# A nanobody against an LpdD-like protein from Ammoniphilus oxalaticus

The nanobody covered a largely helical surface of its target, the LpdD-like chaperone-like domain-containing protein from Ammoniphilus oxalaticus, with a strand and short loops at one edge.

Target sequence: MVFDVQKLGDDYVFVITGGKAHIGASATAYYYEDQLQVEGVALPRHKEWELARELALQAAEQLGVTVTVVMGIHVDQASREMIDSIIVFVRQEMNRQLVKVGNASS

Starting nanobody: DVQLVESGGGLVQPGGSLRLSCAASESTFKLHNMAWYRQGPGEQRELVAVITIDDSTSYADSVKGRFTISRDNAKNMVYLLMSNLRPEDTAVYYCNRGRRGPWGQGTQVTVSS

Predicted starting complex, target first:
């Protein structure tokens, strides 16, 4: 699993890949008129959209800035249990990264 | 307006413990991740701990193993149990769901050496 964080001015890009790395989905969360919004794409035959959307919203609210999450995780013949474990890992790692980058960017 | 009330701060000796409480409105709390922040004298506000809506937690390195965040969804409460307190933990502590505020008054924790 690769969990890369890039700062773009005050904003952030998170690139989350695993297994056969690729781009499966992207989501950008941002504030417009003090309301949190999210936009993005899920590429055909890729199911990462819901997780990418969740993580972008979480990060943007936590950090108070615009956040893009690019996600591409593919493991051939992954069991439901493996998929669930990957989701738990990605959520926990996002939590850890948000604490780290939120304090570094103060 | 976001309505948050922090409480439970005080003066404590090094090595001591405190439990902070945060009462939030249902609209602030429900279906949101919650966090504790702190701001020491002359310092920027620091994220201390996060608890997600599904009760997963994460901590700043400076407090791992000493602080525990928890939530009570029925009461719209967030807690921070602080153990083995050190003088560098002296700060005003705030709860919030995100950095954009508005911020409450916070609760002062002072660890005297």
């Amino acid at each position: 699993m690769v969990f890369d964080v890039q700062k773009l001015g005050d904003d952030y890009v998170f690139v989350i890949t695993g297994g056969k790395a690729h781009i499966g989905a992207s989501a950008t969360a941002y504030y417009y008129e003090d309301q949190l919004q999210v936009e993005g794409v899920a590429l055909p035959r890729h199911k990462e959209w819901e997780l990418a959307r969740e993580l972008a919203l979480q990060a943007a609210e936590q950090l108070g800035v615009t956040v893009t999450v690019v996600m591409g995780i593919h493991v051939d013949q992954a069991s439901r249990e493996m998929i669930d474990s990957i989701i738990v890992f990605v959520r926990q790692e996002m939590n850890r990264q948000l604490v780290k980058v939120g304090n570094a960017s103060s | 307006d976001v309505q948050l009330v922090e409480s439970g701060g005080g003066l404590v000796q090094p090595g001591g413990s405190l439990r902070l409480s945060c009462a939030a409105s249902e609209s602030t709390f429900k279906l949101h991740n919650m966090a504790w922040y702190r701001q020491g004298p002359g310092e920027q506000r620091e994220l201390v701990a996060v608890i997600t809506i599904d009760d997963s937690t994460s901590y700043a390195d400076s407090v791992k193993g000493r602080f525990t965040i928890s939530r009570d969804n029925a009461k719209n409460m967030v807690y921070l149990l602080m153990s083995n307190l050190r003088p560098e933990d002296t700060a005003v502590y705030y709860c919030n769901r995100g950095r954009r505020g508005p911020w409450g008054q916070g609760t002062q924790v002072t660890v005297s050496s």

Residues are numbered sequentially along each chain, without an antibody numbering scheme. The binder's CDR2 lay near the target helix carrying R91, Q92 and N95, and its framework L47 rested against target Q62 and V99. CDR3 reached across target E61, Q62 and L63 toward G64 and Y31.

All structures and binding outcomes here were computational predictions, and none was measured. Each mutant was built on the current lead, initially the starting nanobody, and compared with it.

## CDR3 and CDR1 along the target's Q58 to G64 stretch

R100F replaced a CDR3 arginine that lay against target Y31 and G64 and donated a hydrogen bond to the G64 backbone. The mutant was a poorer predicted binder. It could not be placed reliably on the target, so its contacts were unknown. Phenylalanine might seem a natural partner for a tyrosine, but this edge probably favored a flexible, charged hydrogen-bond donor.

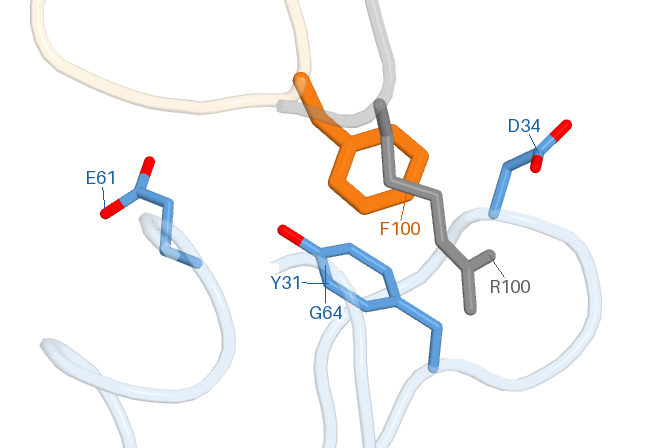
R100F beside target Y31, D34, E61 and G64, with the old side chain gray, the new one orange and target residues blue. Throughout, dashed lines are the polar contacts of just the one model drawn; the discussion ignores those that don't recur across predictions.

N33D changed a CDR1 asparagine that only grazed target Q58. This mutation was predicted to diminish binding, and it left the binding mode uncertain. Aspartate is about the same size, so the likely cost was the lost amide donor or a negative charge near a helix that already carried glutamates.

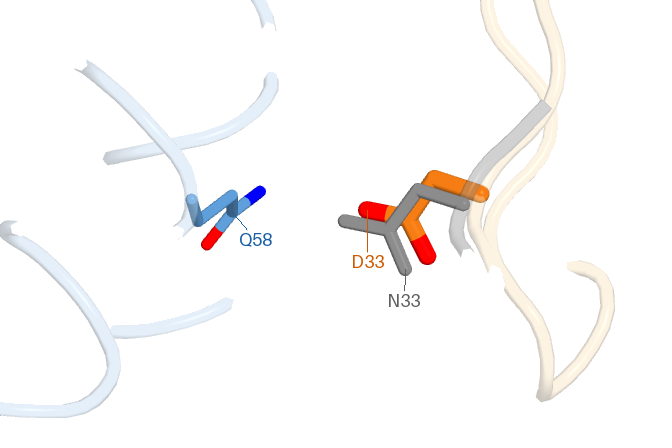
N33D near target Q58.

G98Y put an aromatic ring on a CDR3 glycine that sat lightly against target E61 and Q62. The result was a poorer predicted binder with no dependable docking geometry. There may have been no room for a ring, or the loop may have needed a backbone conformation that glycine adopts easily.

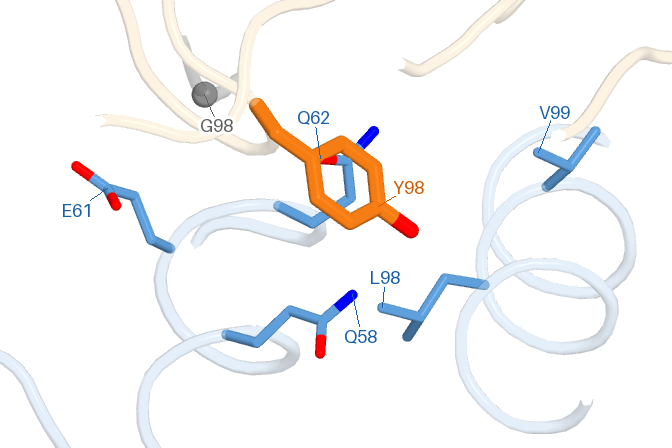
G98Y, overlaid on the earlier design's pose, with target Q58, E61, Q62, L98 and V99.

G98K placed a lysine at the same glycine, beside target E61 and Q62. It too was predicted to diminish binding, again without a trustworthy pose. A positive charge next to E61 did not rescue the substitution, which suggested that space or loop shape mattered more here than charge.

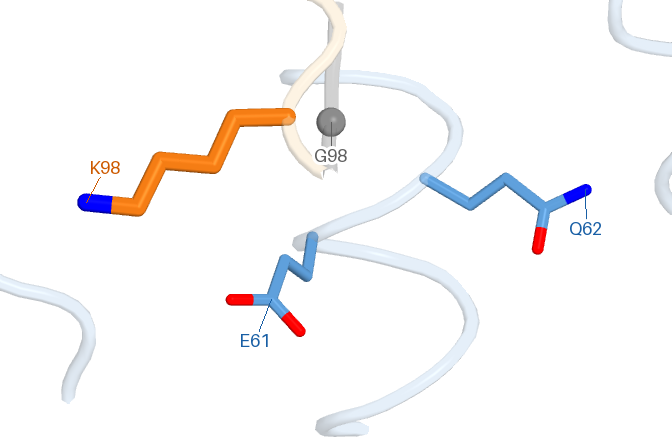
G98K beside target E61 and Q62.

R99S shortened the neighboring arginine, which rested on target Q62 and L63. This mutant was a poorer predicted binder, and its position on the target was unresolved. Serine presumably could not cover the surface that arginine's long aliphatic stem had covered. The starting nanobody remained the current lead.

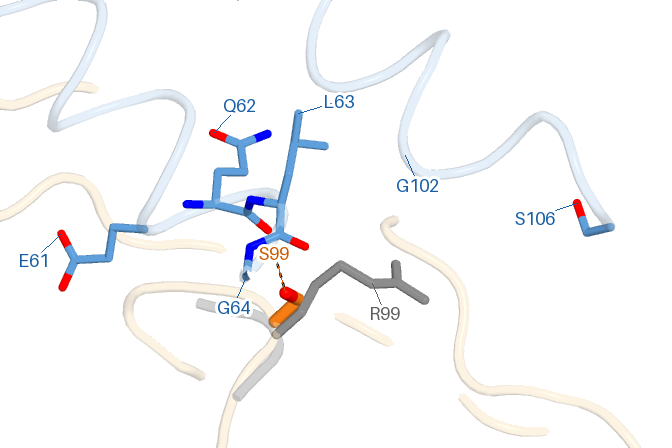
R99S with target E61, Q62, L63, G64, G102 and S106.

## CDR2 and CDR1 between the target helices

S58A removed the hydroxyl from a CDR2 serine that contacted target N95 and hydrogen-bonded to its backbone. The mutation was predicted to boost binding and was carried forward. Alanine kept the contact with N95, while new hydrogen bonds appeared from binder Y37 to target Q62 and from binder S56 to N95. A helical backbone already has hydrogen-bond partners of its own, so the hydroxyl may have contributed little, and a methyl group may have let the surfaces settle together better.

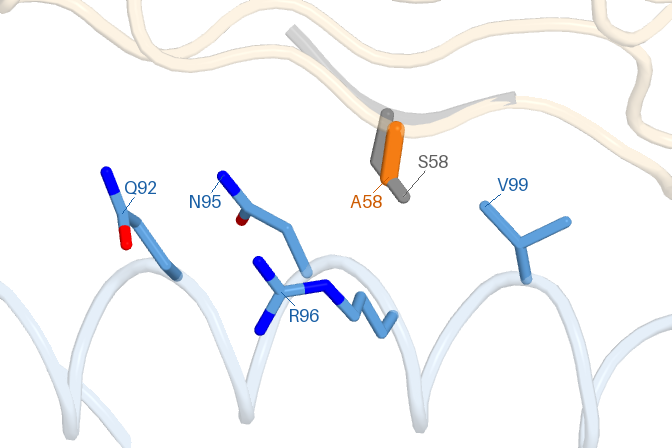
S58A against target Q92, N95, R96 and V99.

D54Y replaced a CDR2 aspartate that made only marginal contact with target R91. The mutant was a better predicted binder and became the current lead. The tyrosine lay against target E54 and R91 and hydrogen-bonded to both. Binder R99 gained a hydrogen bond to target N103, although the Y37 and S56 bonds just acquired were lost, along with that from R100 to the G64 backbone. The benefit probably came from a longer, neutral side chain that reached R91 without bringing a negative charge toward the target's glutamate.

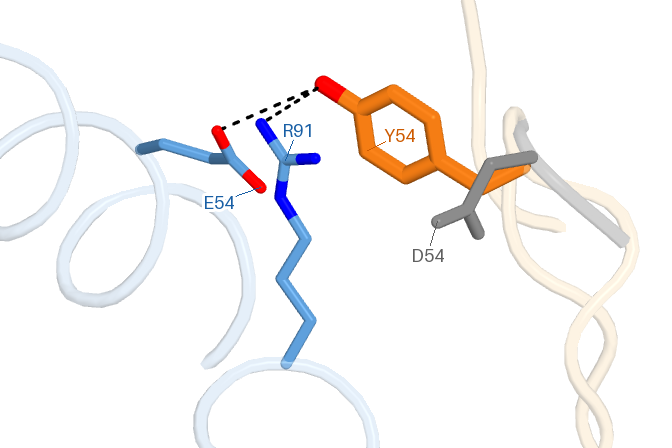
D54Y with target E54 and R91.

S56R lengthened a CDR2 serine at the fringe of target Q92 and N95. It was predicted to diminish binding sharply. The arginine merely brushed target V88, Q92 and N95. Meanwhile binder Y54 lost its hold on target E54, and binder R99 lost a backbone-to-backbone hydrogen bond with target Q62. A bulky cation near the helix bearing R91 and R96 may have shifted the nanobody while offering little in return.

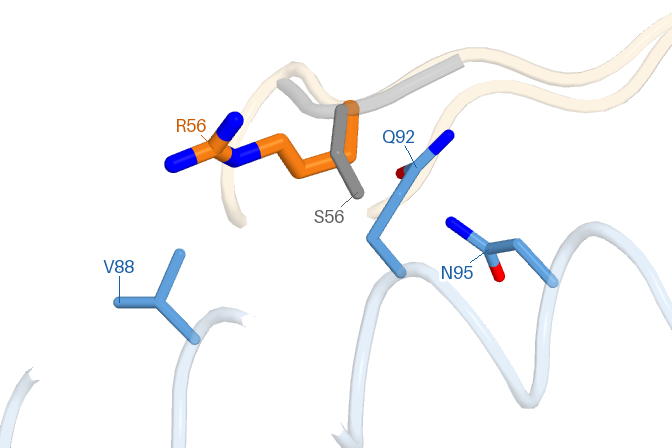
S56R near target V88, Q92 and N95.

N33L made the CDR1 asparagine hydrophobic, where it had been skimming target Q58. This was a much poorer predicted binder. Leucine actually made fuller contact with Q58, and the Y37 bond to target Q62 and the R100 bond to the G64 backbone returned, while binder R99 lost its bond to target N103. Those contacts did not explain so large a drop. Taken with N33D, the result suggested that a neutral polar side chain suited this position.

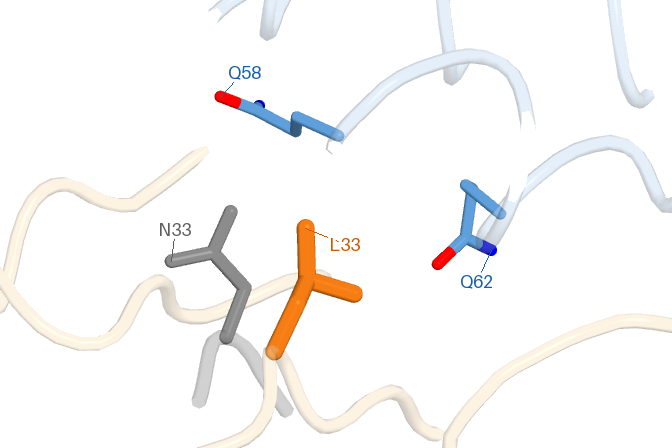
N33L beside target Q58 and Q62.

Y54Q exchanged the binder tyrosine that touched and hydrogen-bonded to target E54 and R91. Predicted binding was essentially unchanged, and the current lead kept its tyrosine. Glutamine still lay against R91 but made neither hydrogen bond. The ring and its bonds therefore seemed dispensable, and what tyrosine and glutamine shared was a lack of charge and enough length to reach R91.

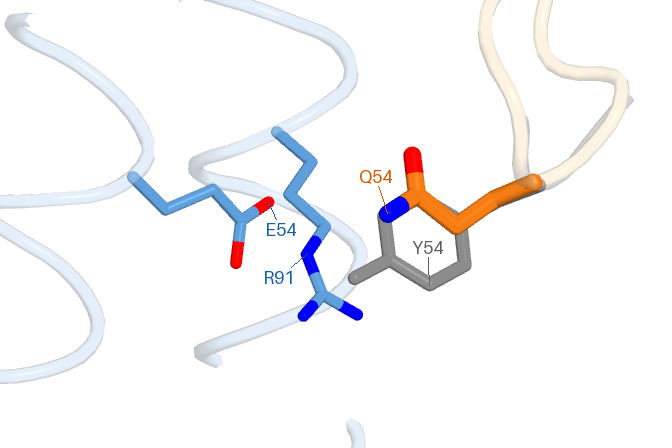
Y54Q with target E54 and R91.

## The CDR3 arginines at the acidic edge

R97G/R100L removed two binder arginines together. In the current lead, R97 lay against target E61 and formed a salt bridge with it, while R100 rested on target Y31 and formed a salt bridge with D34. The double mutant was a far poorer predicted binder, and no reliable complex emerged. Losing both charges opposite acidic residues was a plausible cause, as was a looser loop with the added glycine, but the two mutations could not be separated.

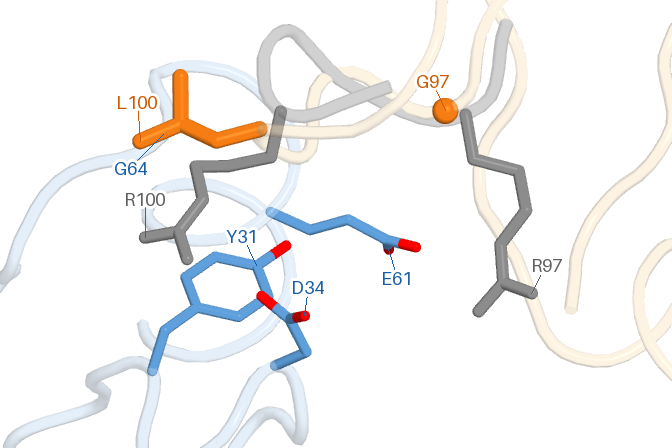
R97G/R100L with target Y31, D34, E61 and G64.

## CDR2 facing N95 and V99

T52Q extended a CDR2 threonine that sat against target N95. The mutation was predicted to diminish binding. Yet glutamine kept that contact and added hydrogen bonds to target Q58 and the R91 backbone. Binder H32 also bonded to target E61, N33 moved against Q58, and the S56 backbone bonded to N95. These gains did not account for the outcome, though fitting a longer polar side chain into the interface may have cost more than its bonds repaid.

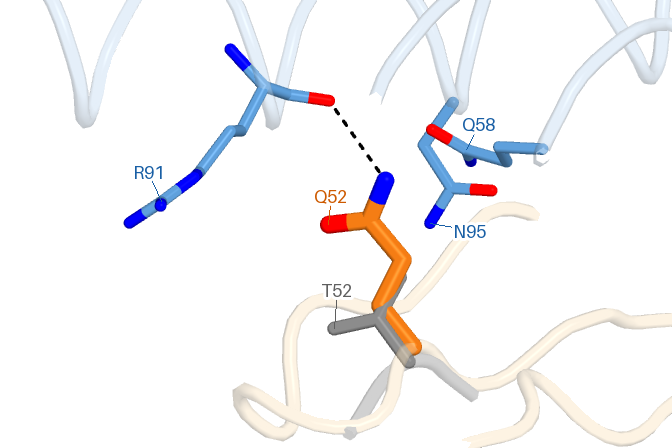
T52Q among target Q58, R91 and N95.

Y59M replaced a CDR2 tyrosine that had only glancing contact with target V99. The mutant was a poorer predicted binder. Methionine engaged V99 no better. Binder V50 and S56 gained contacts with target N95, and R100 regained its bond to the G64 backbone. However, R100 lost the salt bridge to target D34, and R99 lost its hydrogen bonds to target Q62 and N103.

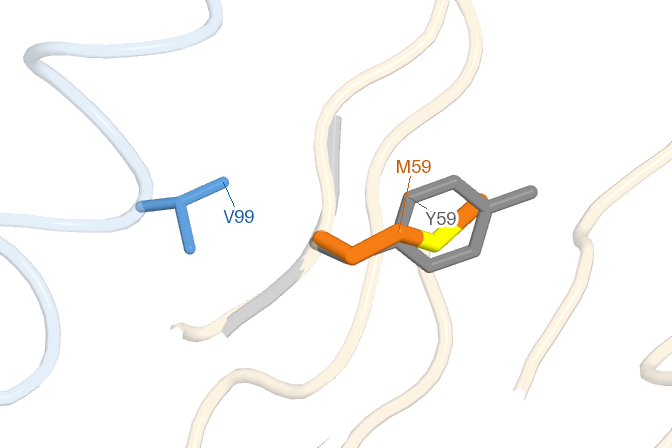
Y59M near target V99.

Y59R put a charged residue in place of the same tyrosine at the margin of target V99. This was also predicted to diminish binding. Arginine remained peripheral, the S56 bond to N95 and the R100 bond to G64 reappeared, and R99 again lost its bonds to Q62 and N103. Since two different replacements disturbed the same distant contacts, the tyrosine may have helped to set the nanobody's shape or orientation.

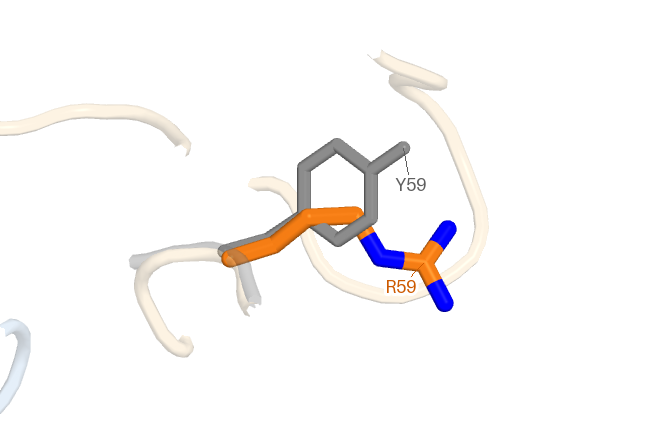
Y59R, with no target residue close enough to be drawn.

## CDR3 and CDR2 around E61 and Q92

R97T shortened the binder arginine that lay against target E61 and formed a salt bridge with it. The mutation left predicted binding about the same and was not carried forward. Threonine hydrogen-bonded to E61, binder H32 came in to contact and bond with the same glutamate, and the S56 backbone bonded to target N95. Neutral donors could apparently substitute for the salt bridge, so the charge at position 97 was unlikely to explain the R97G/R100L result alone.

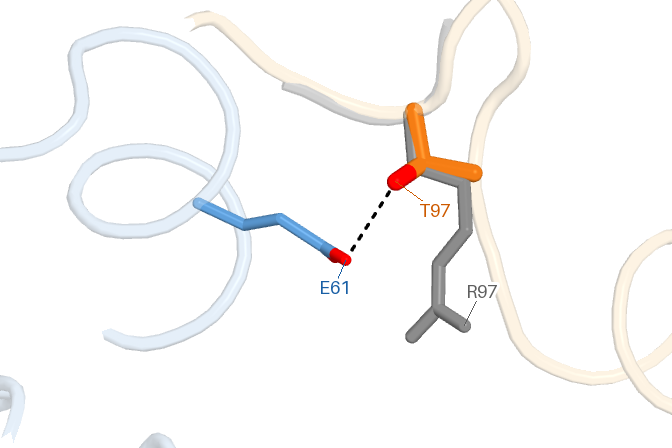
R97T beside target E61.

T52S/S56D changed two CDR2 residues, the threonine resting on target N95 and the serine just within reach of Q92 and N95. The pair was predicted to boost binding greatly, and this mutant became the current lead. S52 retained only a light touch on N95. D56 lay against Q92 and hydrogen-bonded to it, while its backbone bonded to N95. Binder V50 closed onto N95 and Y37 regained its bond to target Q62, though R99 lost its bond to N103.

A smaller residue at 52 may have let the loop approach the helix, where aspartate could accept a bond from the glutamine amide near the basic R91 and R96. That reading fitted the losses with T52Q and S56R, but neither mutation was tried alone, so the credit belonged to the pair.

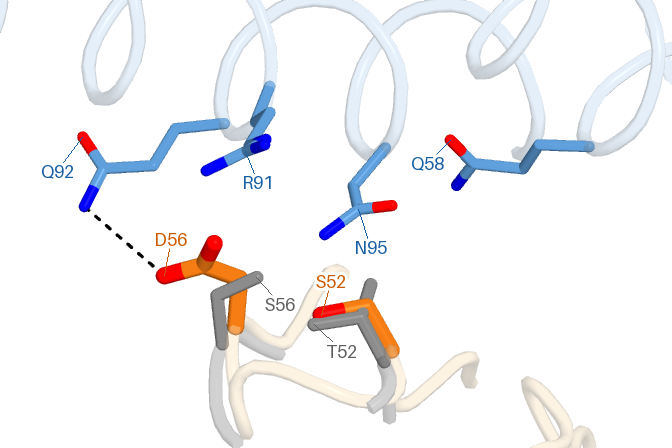
T52S/S56D with target Q58, R91, Q92 and N95.

G98Y was then made in this new background, where the binder glycine still grazed target E61 and Q62. The mutant was a much poorer predicted binder and could not be docked with any certainty, so the glycine stayed. The CDR2 changes had apparently done nothing to make CDR3 tolerate a ring here.

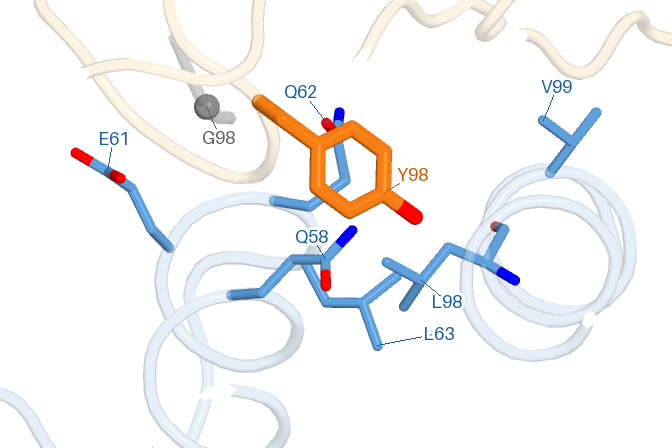
G98Y, overlaid on the earlier design's pose, with target Q58, E61, Q62, L63, L98 and V99.

## The complex as a whole

The best design carried T52S/D54Y/S56D/S58A, all in CDR2. It was a far better predicted binder than the starting nanobody, and its interface was modelled with confidence.

Final nanobody: DVQLVESGGGLVQPGGSLRLSCAASESTFKLHNMAWYRQGPGEQRELVAVISIYDDTAYADSVKGRFTISRDNAKNMVYLLMSNLRPEDTAVYYCNRGRRGPWGQGTQVTVSS

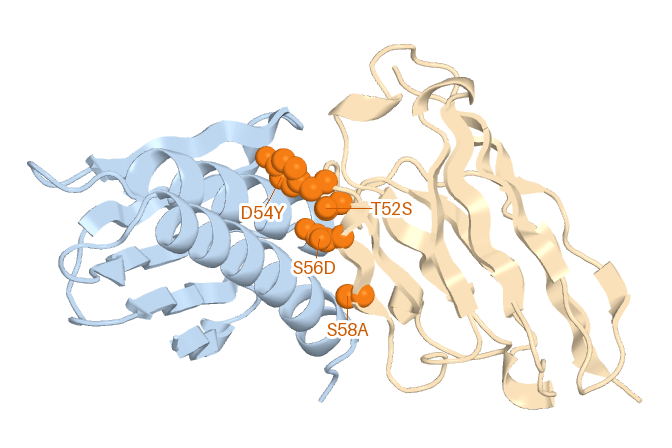
The whole final complex, with the target pale blue, the binder pale orange and the side chains that differ from the start as orange spheres.

Along the target's R91 to V99 helix, the predictions favored a compact CDR2. That meant alanine at binder position 58 against target N95 and R96, and serine at 52 paired with aspartate at 56, the latter bonding to Q92. Position 54 was best served by a neutral side chain long enough to reach R91, either tyrosine or glutamine. Binder V50, L47 and Y37 covered the middle of the site around target N95, V99 and Q62, though none was varied.

On the other side, the predictions favored CDR3 as it began. Binder R99 lay over target L63 and bonded to the Q62 and G102 backbones, R100 met Y31, G64 and D34, and position 98 stayed glycine. Target E61 needed only a hydrogen-bond donor from position 97, arginine or threonine.

The changes to avoid were large side chains at binder positions 52, 56 and 98, serine at 99, hydrophobic replacements at 100, and substitutions for N33 or Y59. Light contact with this target was no sign that a residue could be replaced freely, and extra hydrogen bonds did not ensure better predicted binding.